The target is the RNA polymerase-binding transcription factor DksA from a gammaproteobacterium.

Target sequence: MNVKQKQHFQDILESWRYQLQIEQDRTADKIQKNVSHFPDESDRATHEEEFTLELRTRERERKLLSKIKESVEDLKADDYGYCASCGIEIGIRRLEARPTATRCIDCKTIEEIHERQQYG

Starting minibinder sequence: HHPSEADLRFIRLSRNLAVSPLRHIYSYYLGDEEGAKEKEQAAIEQFAKAFEEATKNIVDPTEDQLLDIIEKIILEILAQ

A model of the two together, with the target as the first chain:
């Protein structure tokens, strides 16, 4: 991956990071407001449901941000774009469609099959 | 069972995340070519329509499910 390609993916990943940071700040503000004391029991129950929904949102956002940070570190270490399981190149086209990809299509498919079998 | 407000907001976030790479991809390959901005905008509109259709009945989505949907749609767009 040359310098121009590295910059291309750095820009993609930083744009994702920026958008996620804005959304995480919005979620944190809602969580802070939701822990305020409310005098009405009906209002409190409603806000506790909203609080649970906001925490779920924060968890999914955190998982995305973690993937982005991992990809940025891989890019810095010249490890970006290689399958973590088998070591083959993932490919520029797929990385453009999924910038946080760490596994090739085949290894990702195998992992998903194993996860489903763990419930059976 | 229908999606919660948190689900809908996460779906919208995921859509918005994909738009920025699409703009960057088209700018990277097409630059200042005549019609580049129109092609970029058309790709974004195509993505938004396909993404809405793919997610209209989704409930309790994971980040990987939405990333899988985004990947498939963008690959189709870029194959054109």
């Amino acid at each position: 991956m040359n310098v121009k390609q590295k910059q291309h993916f750095q820009d993609i990943l930083e744009s994702w990071r920026y958008q996620l940071q804005i959304e995480q700040d919005r979620t944190a503000d809602k969580i802070q407001k939701n822990v305020s004391h409310f005098p009405d029991e009906s209002d409190r129950a409603t806000h506790e449901e909203e609080f649970t929904l906001e925490l779920r949102t924060r968890e999914r956002e955190r998982k995305l941000l973690s993937k982005i940070k991992e990809s940025v570190e891989d890019l810095k270490a010249d490890d970006y774009g290689y399958c973590a399981s088998c070591g083959i190149e993932i490919g520029i086209r797929r990385l453009e469609a999924r910038p946080t990809a760490t596994r090739c299509i085949d290894c990702k498919t195998i992992e998903e099959i194993h996860e489903r079998q763990q419930y059976g | 069972h229908h999606p919660s407000e948190a689900d809908l907001r996460f779906i919208r976030l995921s859509r918005n995340l994909a738009v920025s790479p699409l703009r960057h991809i088209y700018s990277y390959y097409l630059g200042d070519e005549e019609g580049a901005k129109e092609k970029e905008q058309a790709a974004i509109e195509q993505f938004a329509k396909a993404f809405e259709e793919a997610t209209k009945n989704i409930v309790d989505p994971t980040e990987d499910q939405l990333l899988d949907i985004i990947e498939k749609i963008i690959l189709e767009i870029l194959a054109q």

All structures and changes in binding described here are computed predictions, not measurements.

The first mutant changes tyrosine 28 to phenylalanine in the binder's first helix and is predicted to bind about as well as the starting design, which remains the reference. Tyr28 lies against target Lys4 and His8; Phe28 keeps both contacts and adds target Gln5. The hydroxyl therefore appears dispensable.

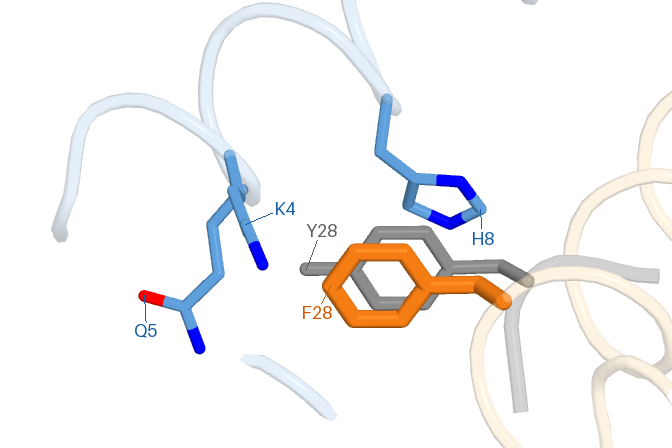
Tyrosine 28 to phenylalanine beside target Lys4, Gln5 and His8, with the old side chain in gray, the new one in orange and target residues in blue. Each close-up shows one of several predicted models, with close polar atoms joined by dashes; the discussion ignores those that don't recur across predictions.

Changing glutamate 71 to asparagine, in the binder's third helix, is expected to hurt. Glu71 forms salt bridges with target Arg94 and Arg98 and rests against Ala97. The neutral Asn71 still touches Ala97 and Arg98 but loses the salt bridges, suggesting that this basic patch needs a negative partner. The mutation is dropped.

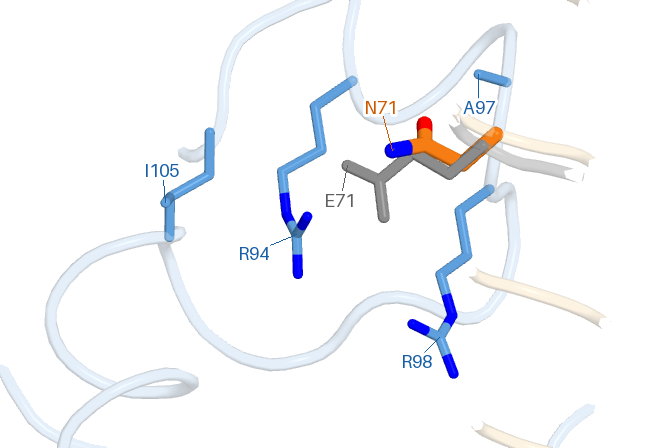
Glutamate 71 to asparagine, with target Arg94, Ala97 and Arg98.

Combining tyrosine 28 to valine, isoleucine 70 to alanine and glutamate 71 to glycine gives a predicted loss. Val28 no longer reaches target Lys4 and His8, Ala70 gives up a marginal contact with target Ala97, and Gly71 has no side chain to pair with the arginines. The lost charge could explain the result, as with Asn71, but the other mutations may contribute. None is kept.

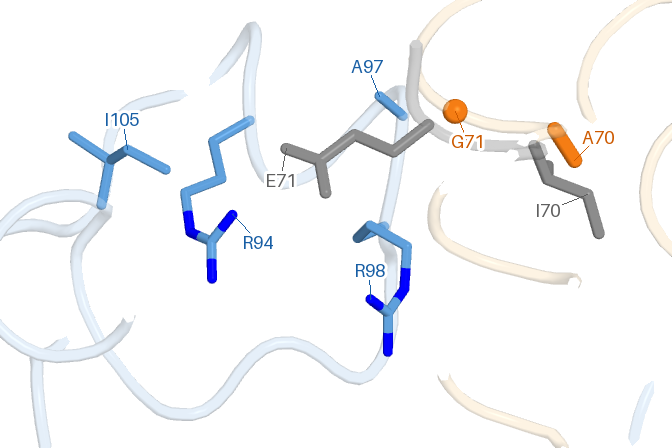
Glutamate 71 to glycine and isoleucine 70 to alanine, with target Arg94, Ala97 and Arg98.

Histidine 24 to phenylalanine, leucine 67 to phenylalanine and leucine 75 to isoleucine together leave predicted binding about level, and the reference stands. Phe24 stays on target Ile12 while exchanging Asp11 for His8. Phe67 retains target Trp16 and Leu64 but leaves Arg98, and Ile75 retains target Ala97 but leaves Arg93. Keeping the nonpolar contacts may be enough here.

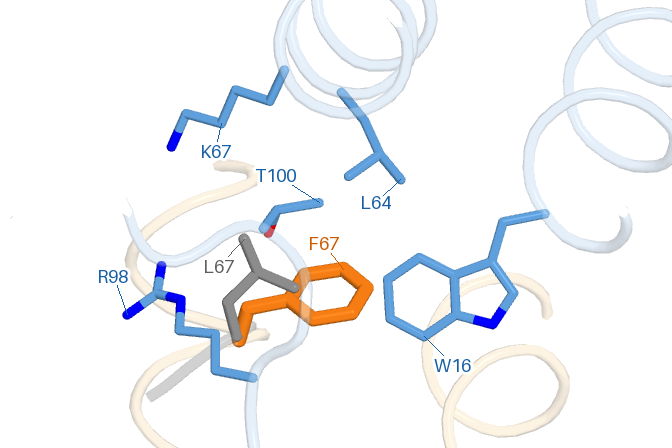
Leucine 67 to phenylalanine, with target Trp16, Leu64 and Arg98.

A mutant with leucine 13 to phenylalanine, serine 20 to threonine and isoleucine 74 to valine is predicted to bind far better and becomes the reference. In the first helix, Leu13 touches target Leu20, Glu23 and Glu61, whereas Phe13 spans Gln19, Leu20, Glu23 and Leu64. Thr20 loses the serine's hydrogen bond to target Ser15, and Val74 keeps the isoleucine's contact with target Ala97. Binder Asp60 and Glu63 also gain salt bridges to target Arg60 and Lys67, respectively. A nonpolar ring filling the space between the target's leucines is a plausible source of the gain, although the mutant does not isolate it.

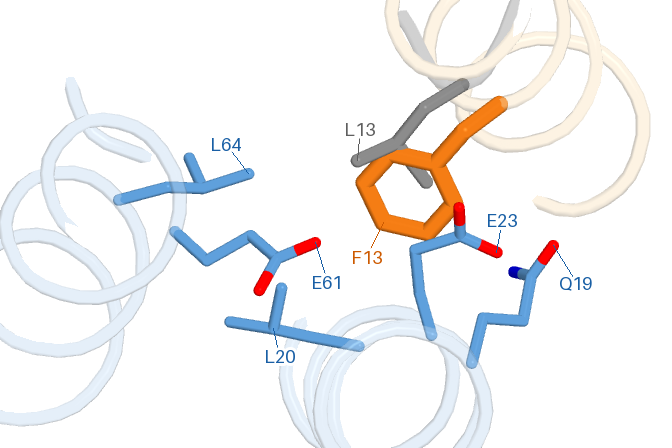
Leucine 13 to phenylalanine, with target Gln19, Leu20, Glu23, Glu61 and Leu64.

Alanine 6 to proline, phenylalanine 13 to leucine and aspartate 64 to asparagine produce a large predicted loss and are discarded. Pro6 touches target Leu53 as the alanine does, but the restored Leu13 holds only target Glu23. Asn64 replaces salt bridges to target Lys67 and Arg98 with hydrogen bonds, and binder Arg9 loses its salt bridge to target Glu23. The result fits an important role for Phe13, though the lost charge or the proline's backbone constraints could also matter.

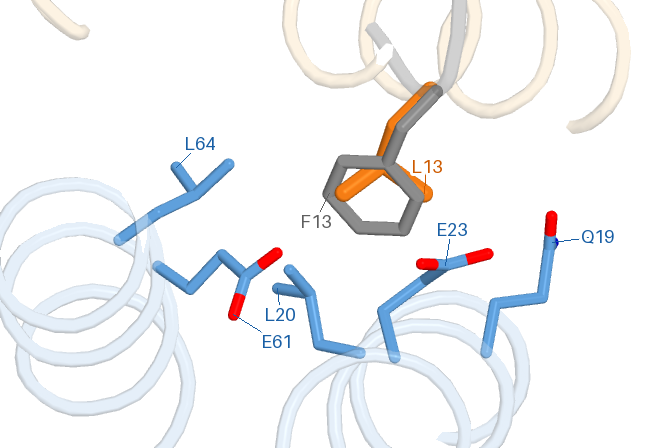
Phenylalanine 13 to leucine, with target Gln19, Leu20, Glu23 and Leu64.

On its own, proline 21 to leucine is predicted to improve binding, and this mutant becomes the reference. Pro21, in the first helix, contacts target Ile12 and Trp16. Leu21 keeps these and extends to Glu96, Ala97 and Pro99, linking segments that lie far apart in the target sequence. Nearby, binder His24 gains a hydrogen bond to target Ser15. The longer side chain probably fills this largely hydrophobic site more completely, and removing a proline may also steady the helix.

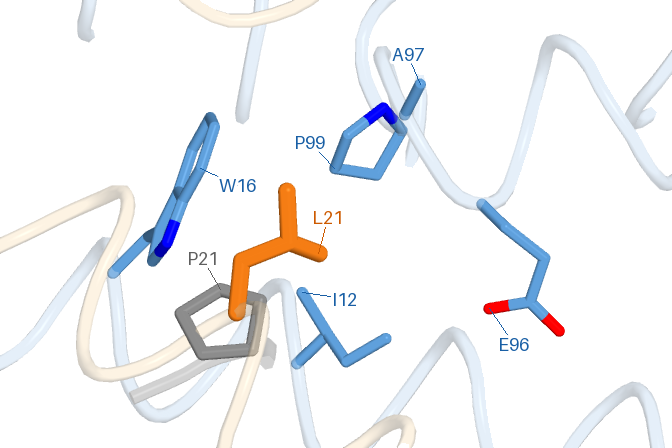
Proline 21 to leucine, with target Ile12, Trp16, Glu96, Ala97 and Pro99.

The mutant carrying phenylalanine 13 to tyrosine, leucine 67 to phenylalanine and valine 74 to tryptophan is predicted to bind far worse and is set aside. Tyr13 hydrogen-bonds to target Glu23 but loses the contacts with Gln19, Leu20 and Leu64. Phe67 and Trp74 add bulk without new partners, remaining on target Trp16 and Ala97, respectively. Because Phe67 is tolerated in an earlier combination, suspicion falls on a hydroxyl that may draw ring 13 away from the leucines, or on crowding by Trp74.

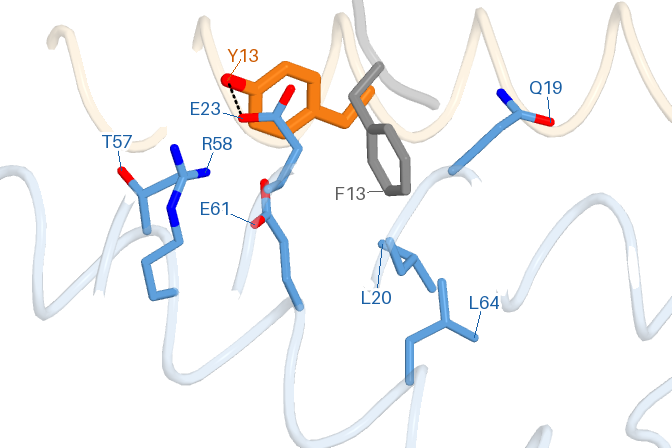
Phenylalanine 13 to tyrosine, with target Gln19, Leu20, Glu23 and Leu64.

Aspartate 7 to serine has essentially no predicted effect, so the reference is retained. Asp7, early in the first helix, forms a salt bridge with target Arg60, while Ser7 makes no lasting target contact. This bridge seems to contribute little, perhaps because binder Asp60 pairs with the same arginine.

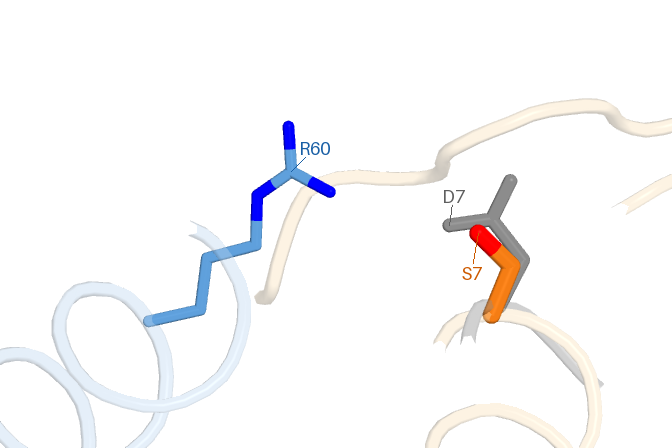
Aspartate 7 to serine, with target Arg60.

Predicted binding is also little changed by histidine 24 to isoleucine, which is not adopted. His24 touches target Asp11 and Ile12 and hydrogen-bonds to Ser15; Ile24 keeps only Ile12. The histidine's polar interactions thus appear optional.

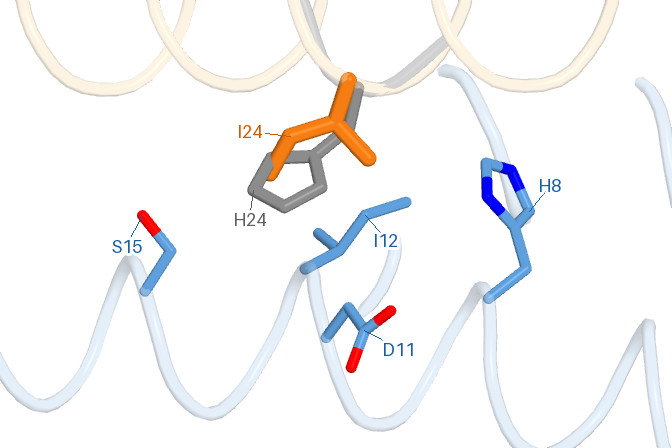
Histidine 24 to isoleucine, with target Asp11, Ile12 and Ser15.

Aspartate 7 to glutamate, proline 61 to alanine and glutamate 71 to aspartate are expected neither to help nor to hurt as a group, and none is carried forward. Glu7 loses the bridge to target Arg60. Ala61, in the loop before the third helix, keeps a backbone hydrogen bond to that arginine, which needs no particular side chain. Asp71 loses contact with target Ala97 but preserves the salt bridges to Arg94 and Arg98. Set beside Asn71 and Gly71, this suggests that charge matters more than length at this position.

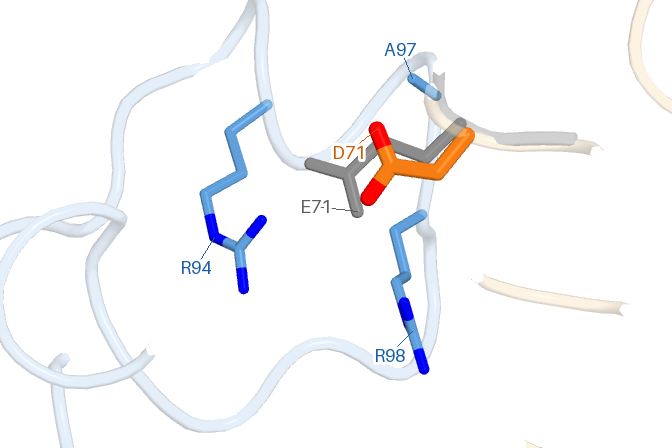
Glutamate 71 to aspartate, with target Arg94, Ala97 and Arg98.

With leucine 17 to isoleucine, predicted binding holds steady and the reference stays in place. Both side chains lie against target Trp16 and Gln19, and the backbone hydrogen bond to Trp16 persists. This first-helix site apparently accepts either branching pattern.

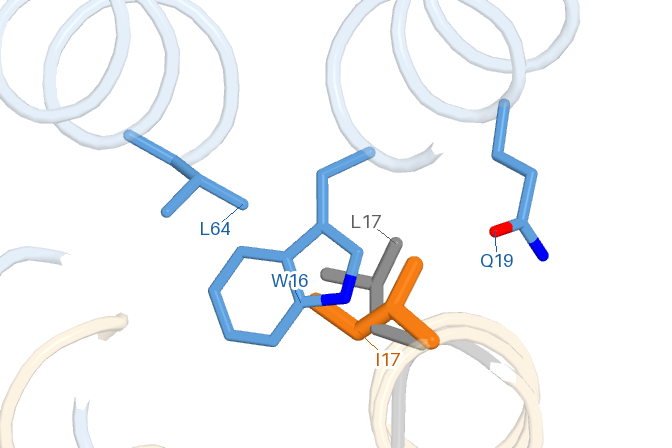
Leucine 17 to isoleucine, with target Trp16 and Gln19.

Together, phenylalanine 10 to aspartate, phenylalanine 13 to histidine and leucine 75 to phenylalanine are predicted to impair binding and are not kept. Asp10 replaces the ring's contact with target Arg60 by a salt bridge, while binder Asp7 loses its own bridge to that residue. His13 touches only target Glu23, and Phe75 keeps target Arg93 but leaves Ala97. Making neighboring helical turns polar probably uncovers hydrophobic target surface, although the individual effects cannot be separated.

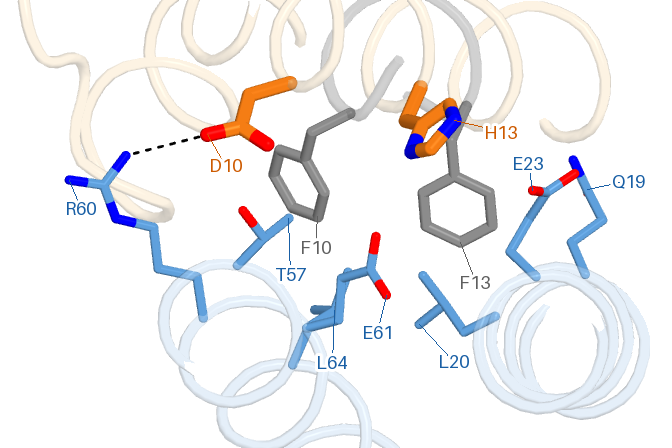
Phenylalanine 13 to histidine and phenylalanine 10 to aspartate, with target Leu20, Glu23, Arg60 and Leu64.

A mutant with aspartate 7 to leucine, histidine 24 to serine and tyrosine 28 to phenylalanine is predicted to bind much like the reference and does not replace it. Leu7 only grazes target Thr57 and Arg60, Ser24 keeps just target Ile12, and Phe28 again adds target Gln5 to Lys4 and His8. Even a small polar residue seems acceptable at position 24.

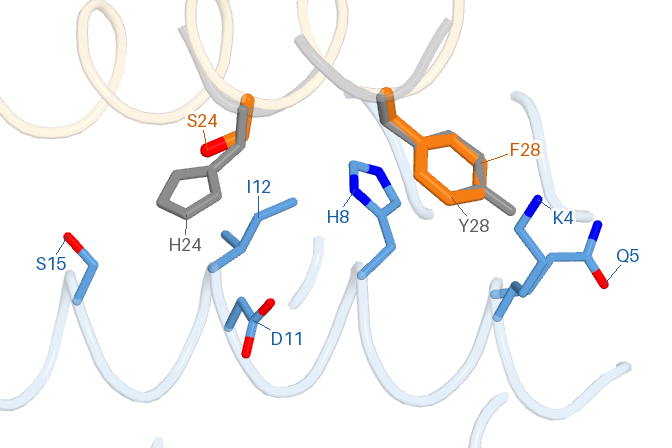
Tyrosine 28 to phenylalanine and histidine 24 to serine, with target Lys4, Gln5, His8 and Ile12.

Leucine 17 to isoleucine, tyrosine 28 to phenylalanine and leucine 75 to isoleucine yield no clear predicted gain or loss, leaving the reference unchanged. Ile17 preserves its contacts with target Trp16 and Gln19, Phe28 picks up target Gln5, and Ile75 holds target Ala97 without Arg93. These conservative mutations appear as harmless together as in their earlier settings.

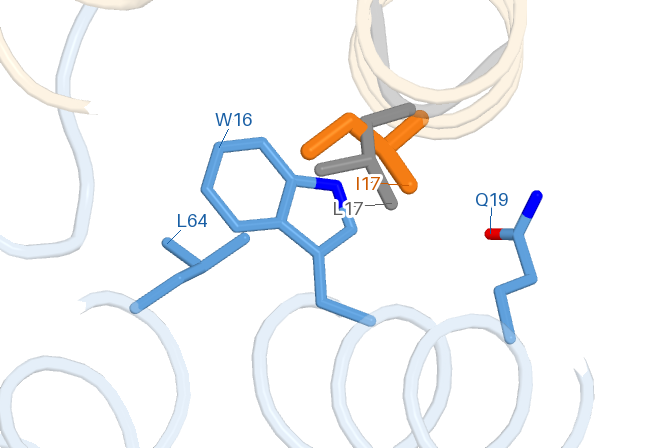
Leucine 17 to isoleucine, with target Trp16 and Gln19.

The combination of alanine 6 to glycine, glutamate 63 to tyrosine and leucine 75 to isoleucine is expected to hurt and is dropped. Gly6 retains little of the alanine's contact with target Leu53. Glu63, in the third helix, touches target Lys63 and forms a salt bridge with Lys67, whereas Tyr63 lies against target Arg60 and Leu64. Binder Phe13 loses its contact with that leucine. Ile75 again leaves target Arg93 but is tolerated elsewhere, so likelier causes are the lost charge, competition for target Leu64, or a helix loosened by glycine.

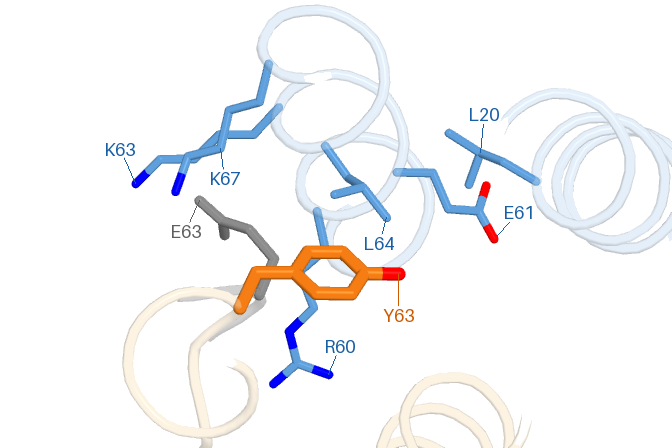
Glutamate 63 to tyrosine, with target Arg60, Lys63, Leu64 and Lys67.

Histidine 24 to leucine, tyrosine 28 to histidine and aspartate 68 to tyrosine make little difference to predicted binding and are not adopted. Leu24 keeps only target Ile12, and His28 preserves the contacts with target Lys4 and His8. Tyr68 gives up salt bridges to target Arg98 and Lys108, but also removes a negative charge near target Glu112. These effects may offset one another.

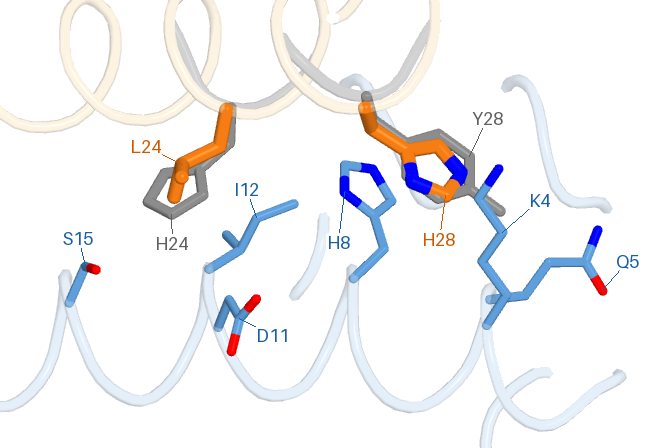
Histidine 24 to leucine and tyrosine 28 to histidine, with target Lys4, His8 and Ile12.

The best design carries leucine 13 to phenylalanine, serine 20 to threonine, proline 21 to leucine and isoleucine 74 to valine. It is predicted to bind far better than the starting design, with a confidently modelled interface.

Final sequence: HHPSEADLRFIRFSRNLAVTLLRHIYSYYLGDEEGAKEKEQAAIEQFAKAFEEATKNIVDPTEDQLLDIIEKIVLEILAQ

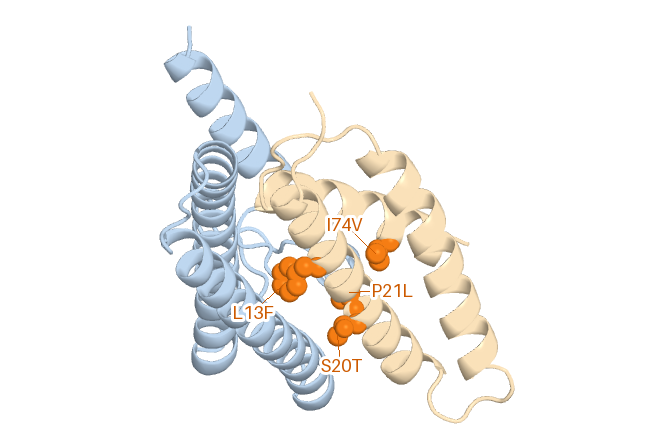
The final complex, with the target in pale blue, the binder in pale orange and side chains that differ from the start as orange spheres.

Against DksA, the predictions favor hydrophobic side chains along the binder's first helix. Leu21, reaching from target Ile12 and Trp16 to Ala97 and Pro99, is the one gain traced to a single mutation. Phenylalanine is favored at position 13, between target Leu20 and Leu64, although all evidence for it comes from combined mutations. Position 17 takes leucine or isoleucine against target Trp16.

On the third helix, the predictions favor glutamate or aspartate at position 71, facing target Arg94 and Arg98. More tentatively, they favor keeping Glu63 and Asp64 near target Lys67. Other salt bridges, from binder Asp7 and Asp68, appear expendable. Position 24 accepts varied side chains, and position 28 accepts each aromatic ring tried.

The predictions argue against removing the charge at position 71 or replacing Phe13 with leucine, tyrosine or histidine. Proline or glycine at position 6, aspartate at 10 and tryptophan at 74 also warrant caution, though each appears only alongside other mutations in a mutant predicted to bind worse.